# Editing a minibinder against a mycobacterial G39P-domain protein

Target sequence: MITAEDVLDALTKAAAYDTSHTPKTSNILIAAWVEHFQQYAPAVQRADLLAAVSEYHREPRDRMLQPADLSAIARALRRDNTSDEPPPAPPAAEPADYPPHWTPTHRVNAYWAALNAHTTPASQDEWENLLKQAANQEHAQ

Starting binder sequence: SSPADEVLYELADLAEEFPDYAPLLRAIYVDARRSEDEFDAEYRRQLRELIAEFRRRGEEDRRRRQ

Folding the sequences together gives this model.
């Protein structure tokens, strides 16, 4: 999560690129930027924000820097930084082990069933029940 | 990145964007990642359809809370 220190450092870096189009820091401005990132880019980390400043300034800019200019780039950089890195594995108490003989289509049908039932299966038995329901509907047709 | 990686990234993005669906989206992510070698074009298409529905429902829920 982006902190006030991260915003200050990002604006300091941006001012080094273009002082005339970087807003002057104040406690109120920094707080507004922190709120923006908490609301619209909560997954962005410090490194993404600082890299977004560099990416933003790859081209000349002719207007005052706004927080949305950086949050959009930082979100894209965050996604790219995780492109080869999967999300953390769920806790060991969340088994999603399926029989190897079940098709991907049966699994997708179970995902739909879980969404429509507003449930998150917490055990292998619950997932297997959803897969059996989906498979039975497919075979009955 | 590969087409399978793109789908997995979309699931992760949805889980961060819509916390109410995050437990289910993470469970789907783990299952889809485990079956990654079975990712064909039809499976990816079906997953993208599911992702679109999560997004529609998540955006509708967000509007209802405003």
């Amino acid at each position: 999560m982006i902190t006030a220190e991260d915003v200050l450092d990002a604006l300091t870096k941006a001012a080094a690129y273009d002082t005339s189009h970087t807003p002057k820091t104040s406690n109120i401005l920094i707080a507004a930027w922190v709120e923006h990132f908490q609301q619209y880019a909560p997954a962005v980390q410090r490194a993404d924000l600082l890299a977004a400043v560099s990416e933003y300034h790859r081209e000349p800019r002719d207007r005052m820097l706004q927080p949305a200019d950086l949050s959009a780039i930082a979100r894209a950089l965050r996604r790219d930084n995780t492109s080869d890195e999967p999300p953390p594995a769920p806790p060991a108490a969340e088994p999603a082990d399926y029989p190897p003989h079940w098709t991907p289509t049966h699994r997708v049908n179970a995902y739909w069933a879980a969404l429509n039932a507003h449930t998150t299966p917490a055990s292998q038995d619950e997932w297997e029940n959803l897969l059996k329901q989906a498979a039975n509907q497919e075979h009955a047709q | 990145s590969s087409p399978a990686d793109e789908v997995l990234y979309e699931l992760a993005d949805l889980a961060e964007e819509f916390p109410d669906y995050a437990p289910l989206l993470r469970a789907i992510y783990v299952d889809a990642r485990r079956s990654e070698d079975e990712f064909d074009a039809e499976y990816r298409r079906q997953l993208r359809e599911l992702i679109a529905e999560f997004r529609r429902r998540g955006e509708e829920d967000r509007r209802r809370r405003q």

The target is a Mycobacterium protein containing a replicative helicase inhibitor G39P N-terminal domain, and the sequence shown may be only part of it. The binder is a helical minibinder of 66 residues. Every structure, contact and binding outcome here is a computational prediction, not a measurement.

The starting site centres on a target helix carrying V108, Y111, W112 and L115. The binder covers this hydrophobic face with L24 and I28 from helix 2 and L47, L50 and F54 from helix 3. Polar contacts flank it: binder D31 forms a salt bridge with target R107, and binder R57 hydrogen-bonds to target N116.

## Round 1: I28V/E53L

With I28V/E53L, in helices 2 and 3, predicted affinity falls. Binder I28 originally rests against target Y111, and binder E53 against target W112. Valine is shorter than isoleucine, and leucine removes a charge. Either could matter, but the variant cannot be placed reliably, so its contacts are unknown. The starting design stays.

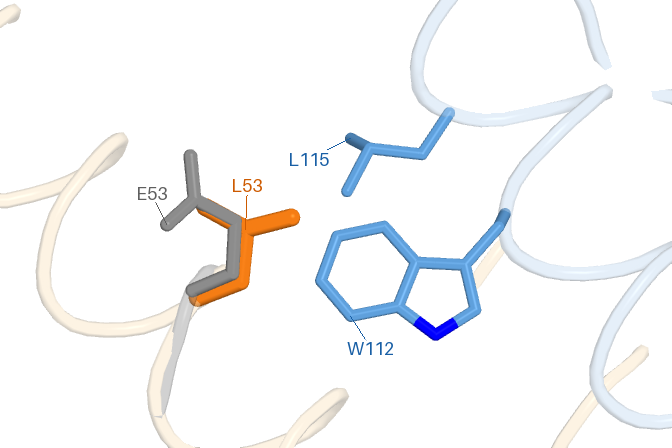
E53L near target W112 and L115, with the variant overlaid on the earlier pose, the old side chain in gray, the new in orange and target residues in blue. The close-ups each come from a single predicted structure, whose polar contacts are dashed; only those that persist from model to model count as bonds in the text.

## Round 2: R33I/E53V

The edits are R33I/E53V, and predicted affinity falls. Binder R33, in helix 2, has no lasting partner to lose, while E53 lies on target W112. No dependable binding arrangement emerges. Both rejected variants make position 53 hydrophobic, hinting that glutamate suits it better, though neither isolates that edit.

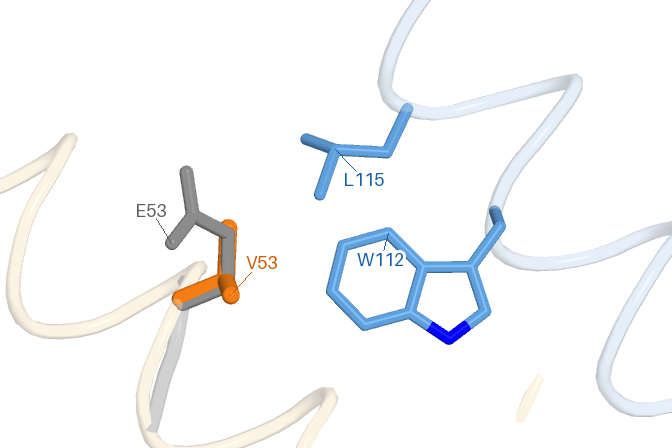
E53V beside target W112 and L115, with the variant overlaid on the earlier pose.

## Round 3: E16Q/Y29F/R33L

E16Q/Y29F/R33L leaves predicted affinity about the same. None of the original residues consistently touches the target. The binder shifts, bringing F29 and L33 of helix 2 against target T12 and D9 respectively, while Q16 in helix 1 stays free. These contacts outside the starting site bring no net benefit, and the edits are dropped.

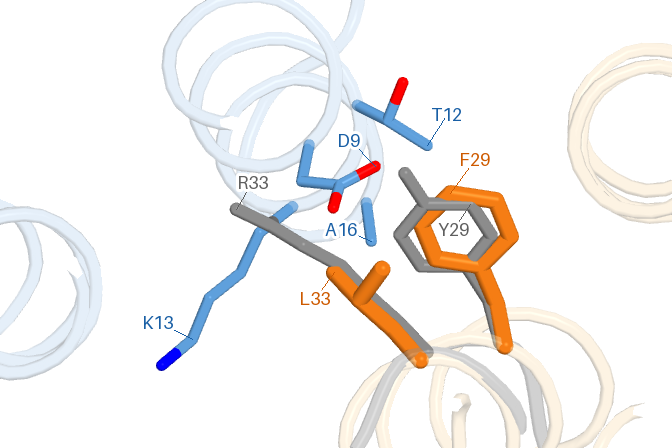
Y29F/R33L near target D9, T12, K13 and A16, with the old binder overlaid on the new pose.

## Round 4: D5E

After D5E in helix 1, predicted affinity is essentially unchanged. The aspartate has no regular partner, and the longer glutamate only grazes target N81 in a shifted pose. So light a touch probably adds little, and the edit is not kept.

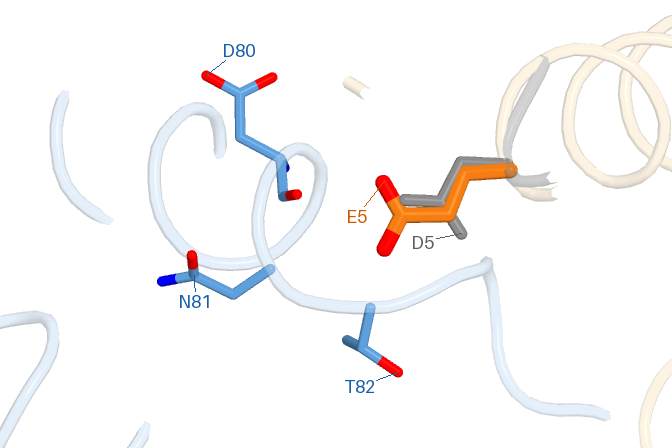
D5E near target D80, N81 and T82, with the old binder overlaid on the new pose.

## Round 5: Y9D

Y9D exchanges an aromatic ring in helix 1 for a small acid, and predicted affinity holds level. The binder moves, but neither side chain settles against the target, which may explain why such different chemistry is tolerated. Y9 stays.

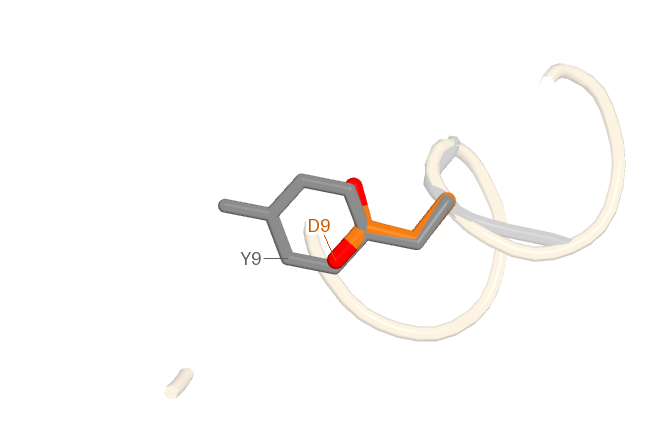
Y9D with the old binder overlaid on the new pose and no target residue close enough to draw.

## Round 6: Q46N

Shortening a helix 3 amide with Q46N makes no clear difference to predicted affinity. Both side chains lie against target V108. As the pose adjusts, binder Y9 meets target P87, binder R26 meets target P90, and binder D13 forms a salt bridge with target R79. Extra contacts alone evidently do not guarantee a gain, and the edit is set aside.

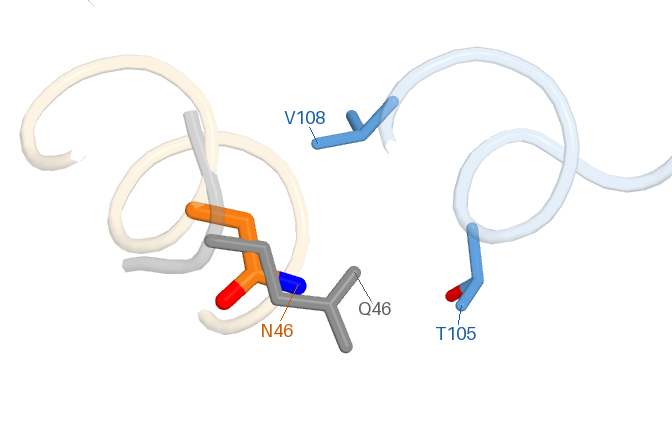
Q46N beside target T105 and V108.

## Round 7: D13S/Y29L/Y43F

D13S/Y29L/Y43F alters each helix, and predicted affinity stays much as it was. Binder positions 13 and 29 remain unengaged despite a shift in pose. F43 covers target P104 and V108 as the tyrosine does, suggesting the hydroxyl is dispensable here. The edits are not retained.

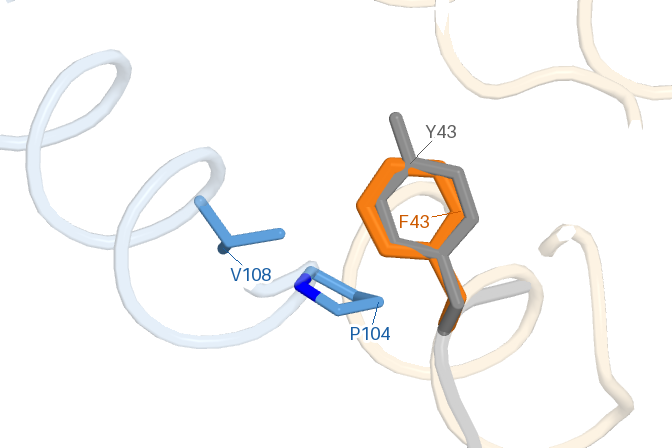
Y43F near target P104 and V108, with the old binder overlaid on the new pose.

## Round 8: Y29F/A32P

With Y29F/A32P in helix 2, predicted affinity is about level. Originally binder Y29 is free and A32 brushes target Y111. In the new pose, F29 meets target L29, P32 meets target Y40, and binder Q46 reaches target T105. Proline tends to distort helices and may contribute to the rearrangement. Neither edit is kept.

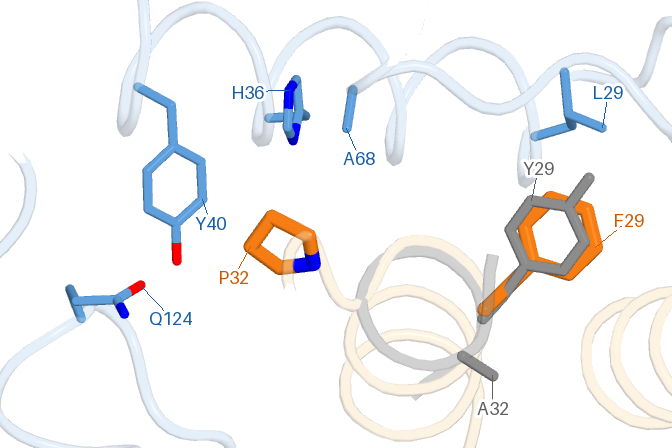
Y29F/A32P near target L29, H36 and Y40, with the old binder overlaid on the new pose.

## Round 9: R44E

R44E reverses a charge in helix 3 without appreciably moving predicted affinity. The pose changes, but neither residue engages the target, so this charge probably matters little. The starting sequence is still the best design so far.

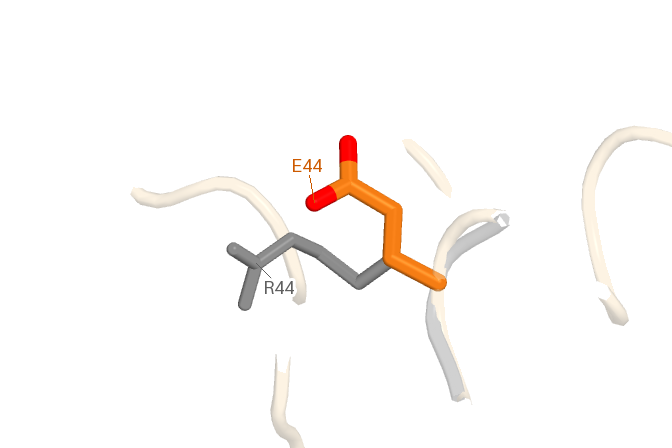
R44E with the old binder overlaid on the new pose and no target residue within drawing range.

## Round 10: L50D/F54A

Under L50D/F54A in helix 3, predicted affinity falls sharply. Binder L50 normally sits against target Y111 and W112, and F54 against target L115. The variant has no reliable pose and is discarded. Burying aspartate among aromatic rings is generally costly, and alanine covers far less surface than phenylalanine, so either edit could be responsible.

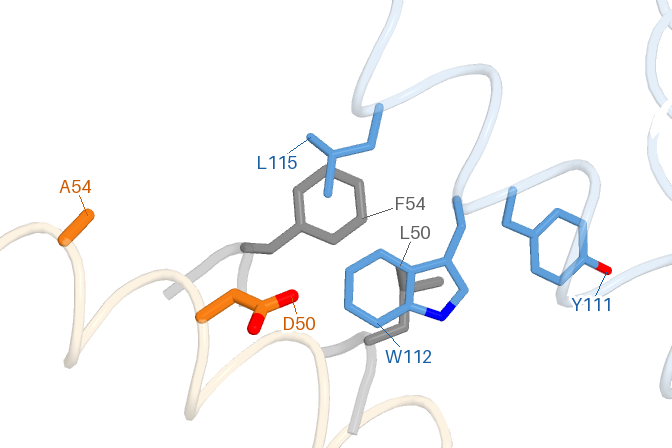
L50D/F54A near target Y111, W112 and L115, with the variant overlaid on the earlier pose.

## Round 11: F54E/R57E

F54E/R57E puts acids into helix 3, and predicted affinity falls. Both original residues touch target L115, and R57 also hydrogen-bonds to target N116. The new contacts are too uncertain to read, but neighbouring negative charges are plausibly a poor cover for leucine. The edits are rejected.

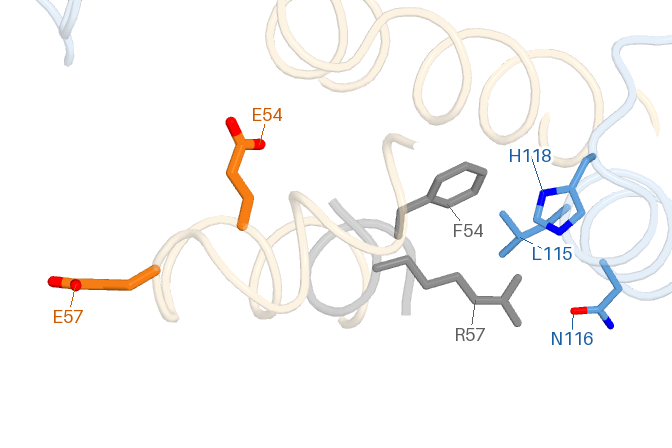
F54E/R57E near target L115, N116 and H118, with the variant overlaid on the earlier pose.

## Round 12: Y9W/E17D

With Y9W/E17D in helix 1, predicted affinity rises. Both positions go from idle to engaged. W9 lies against target R79, T82 and P87 and hydrogen-bonds to the backbone of target E85. Binder D17 and its neighbour E16 form salt bridges with target R75.

Tryptophan offers a broad ring and a hydrogen-bond donor, while the acids complement arginine. Either could account for the gain, and both edits enter the best design so far.

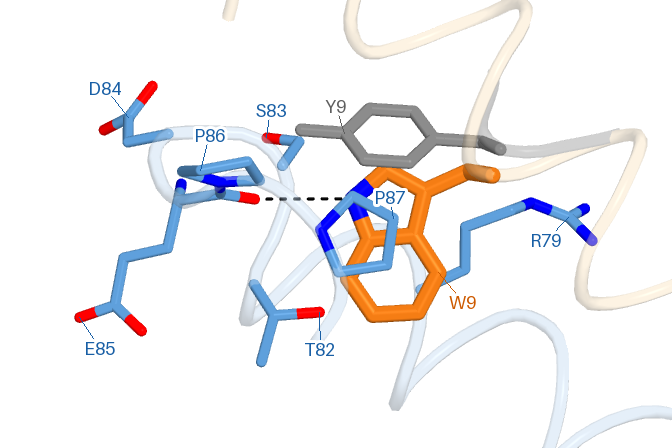
Y9W among target R79, T82, E85 and P87.

## Round 13: A27V/A32D

A27V/A32D, in helix 2, has no clear effect on predicted affinity. Where A27 only skims target T120 and W127, V27 sits against target Y98 and W127, with a backbone hydrogen bond to Y98. D32 loses alanine's faint contact with target Y111.

Elsewhere, binder D31 regains its salt bridge with target R107, but binder Q46 loses a hydrogen bond to target T105 and binder L47 leaves target V108. Gains and losses may cancel, and the edits are dropped.

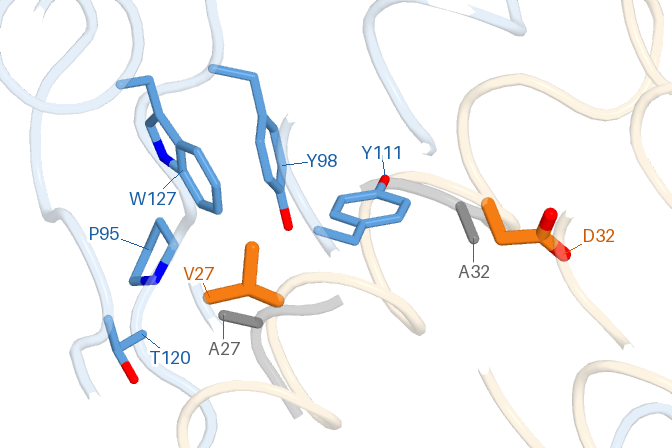
A27V/A32D with target P95, Y98, Y111, T120 and W127.

## Round 14: A12S/Y43E/F54V

The edits are A12S/Y43E/F54V, and predicted affinity rises sharply. In helix 1, where alanine has no partner, S12 touches target P88 and hydrogen-bonds to its backbone. In helix 3, E43 keeps tyrosine's contact with target P104 and trades V108 for T105, making hydrogen bonds that include its backbone. An acid suits this spot near the start of a target helix, where backbone NH groups are often exposed. The smaller V54 still reaches target L115.

The binder also shifts. Its A15 and R26 engage target P90 and its L24 meets target Y111, while its S35, Q46 and L47 lose contacts. No single edit can take the credit, and all three carry forward.

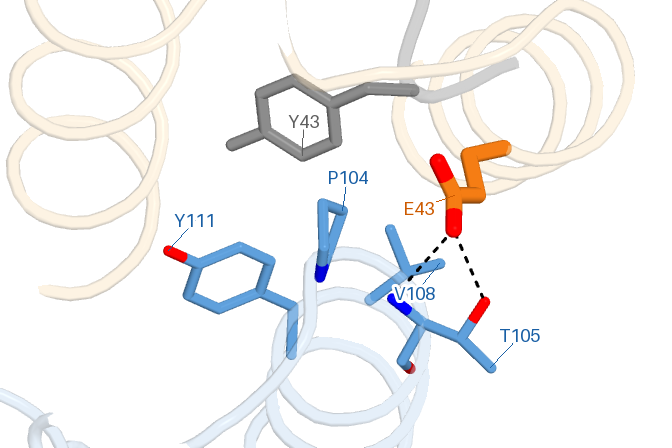
Y43E beside target P104, T105, V108 and Y111.

## Round 15: V30Y

When V30Y enlarges a helix 2 side chain, predicted affinity falls. Valine touches target P95, and tyrosine touches both P95 and E94. The contacts do not explain the loss, although the ring may be too bulky to sit comfortably against this loop. V30 stays.

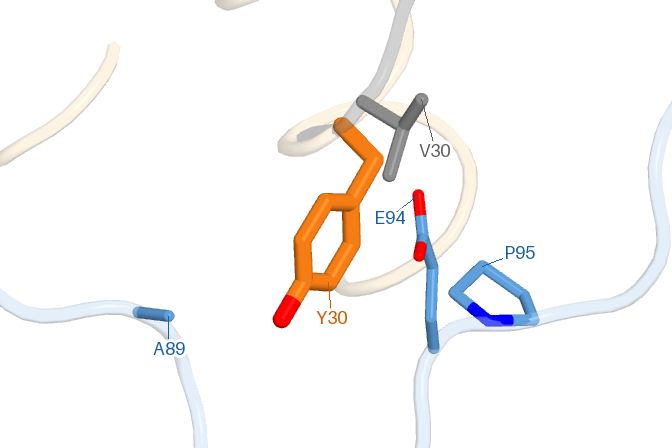
V30Y near target A89, E94 and P95.

## Round 16: Y21V

Y21V trims the loop between helices 1 and 2, and predicted affinity rises. Valine gives up tyrosine's contact with target L115, while binder A27 gains a backbone hydrogen bond to target Y98. The benefit may be indirect, with the smaller residue letting helix 2 settle better. Y21V joins the best design so far.

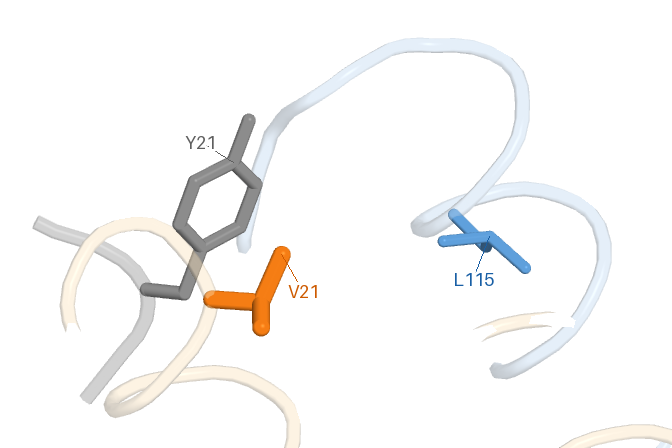
Y21V with target L115.

## Round 17: W9Y

W9Y restores the original helix 1 residue, and predicted affinity falls steeply. W9 by now lies on target P87 and P88, whereas the tyrosine variant has no trustworthy placement. This isolates the value of tryptophan in the current design, so it stays. Since tyrosine and aspartate perform alike in round 5, the larger indole surface probably matters more than simply being aromatic.

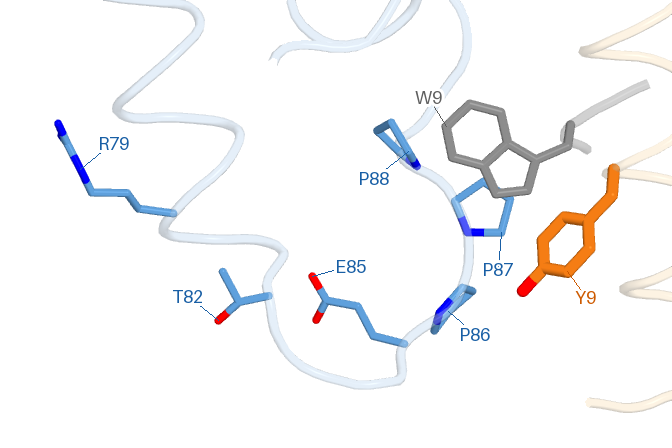
W9Y near target R79, T82, P87 and P88.

## Round 18: S1N/R26Y/Y29M

Following S1N/R26Y/Y29M, predicted affinity falls a long way. The binder's first residue is uninvolved in either form. In helix 2, R26 hydrogen-bonds to the backbones of target P90 and A92 and forms a salt bridge with target E94, but Y26 only rests on P90. Binder Y29 lies along target P87 to P90 and hydrogen-bonds to the P87 backbone, whereas M29 scarcely reaches P88.

The pose shifts, and although binder S35 gains a hydrogen bond to target R107, binder S12, A15 and P23 lose loop contacts. A loosened hold on this loop is the likely cause, and the edits are rejected.

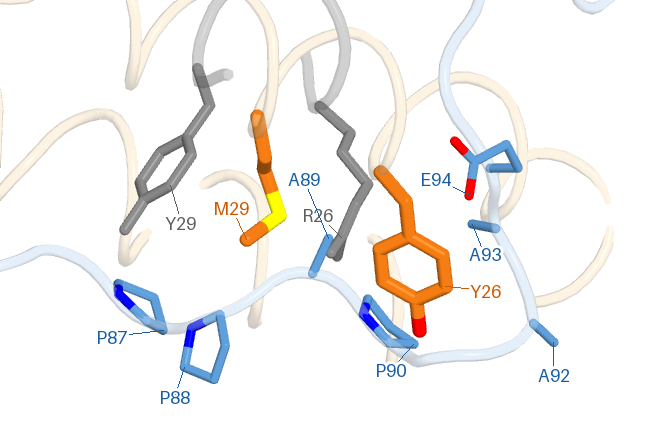
R26Y/Y29M along target P87 to P90 and A92 to E94.

## Round 19: W9Q/R26G/E43A

W9Q/R26G/E43A shrinks a side chain in each helix, and predicted affinity falls heavily. Q9 retains target P87 but loses P88. G26 has no side chain to reproduce arginine's bonds to the loop, and A43 lacks glutamate's hydrogen bonds to target T105. Binder S12, L24 and L25 also lose packing as the pose moves. These effects cannot be separated, and none of the edits is kept.

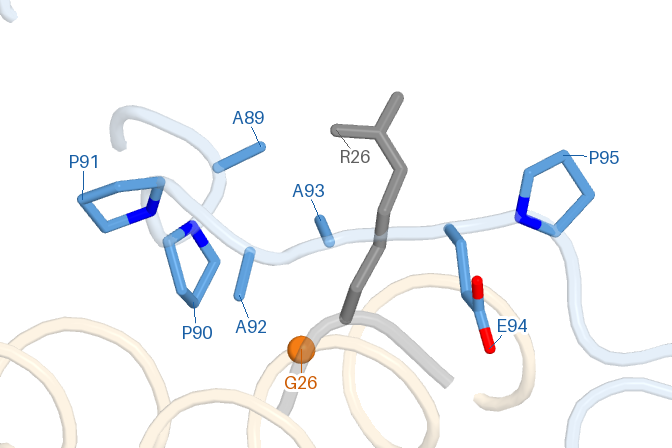
R26G beside target residues A89 to P95.

## The final design

The best design overall comes from round 16 and carries Y9W/A12S/E17D/Y21V/Y43E/F54V. Its predicted affinity is far above that of the starting design, and its interface is modelled with confidence.

Final binder sequence: SSPADEVLWELSDLAEDFPDVAPLLRAIYVDARRSEDEFDAEERRQLRELIAEVRRRGEEDRRRRQ

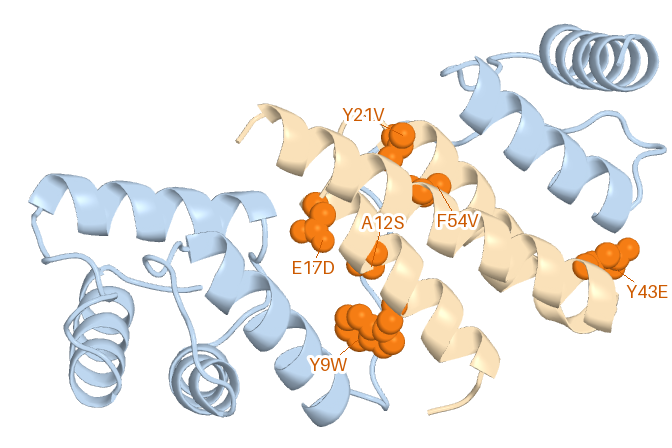
The whole final complex, with the target in pale blue, the binder in pale orange and side chains that differ from the start as orange spheres.

## What this target wants from a binder

The predictions favor a binder that holds both the target's proline-rich loop, P87 to P95, and its helical face, P104 to N116.

Along the loop, they favor rings against the prolines and hydrogen-bond donors for the exposed backbone. Tryptophan at binder position 9 has the most direct support. Serine at 12, arginine at 26 and tyrosine at 29 fit the same pattern, though their evidence comes from combined edits.

On the helical face, they favor hydrophobic side chains at binder positions 24, 28, 50 and 54, with valine sufficient at 54 in the final design. Polar residues border this patch: binder D31 and E38 pair with target R107, binder E43 bonds to target T105, and binder R57 to target N116. Valine is preferred over tyrosine at binder positions 21 and 30, even though tyrosine touches more of the target.

The predictions disfavor variants that put acids at binder positions 50, 54 or 57, make position 53 hydrophobic, or strip away the side chains holding the loop. Changing charge away from the interface, as at position 44, offers no predicted advantage.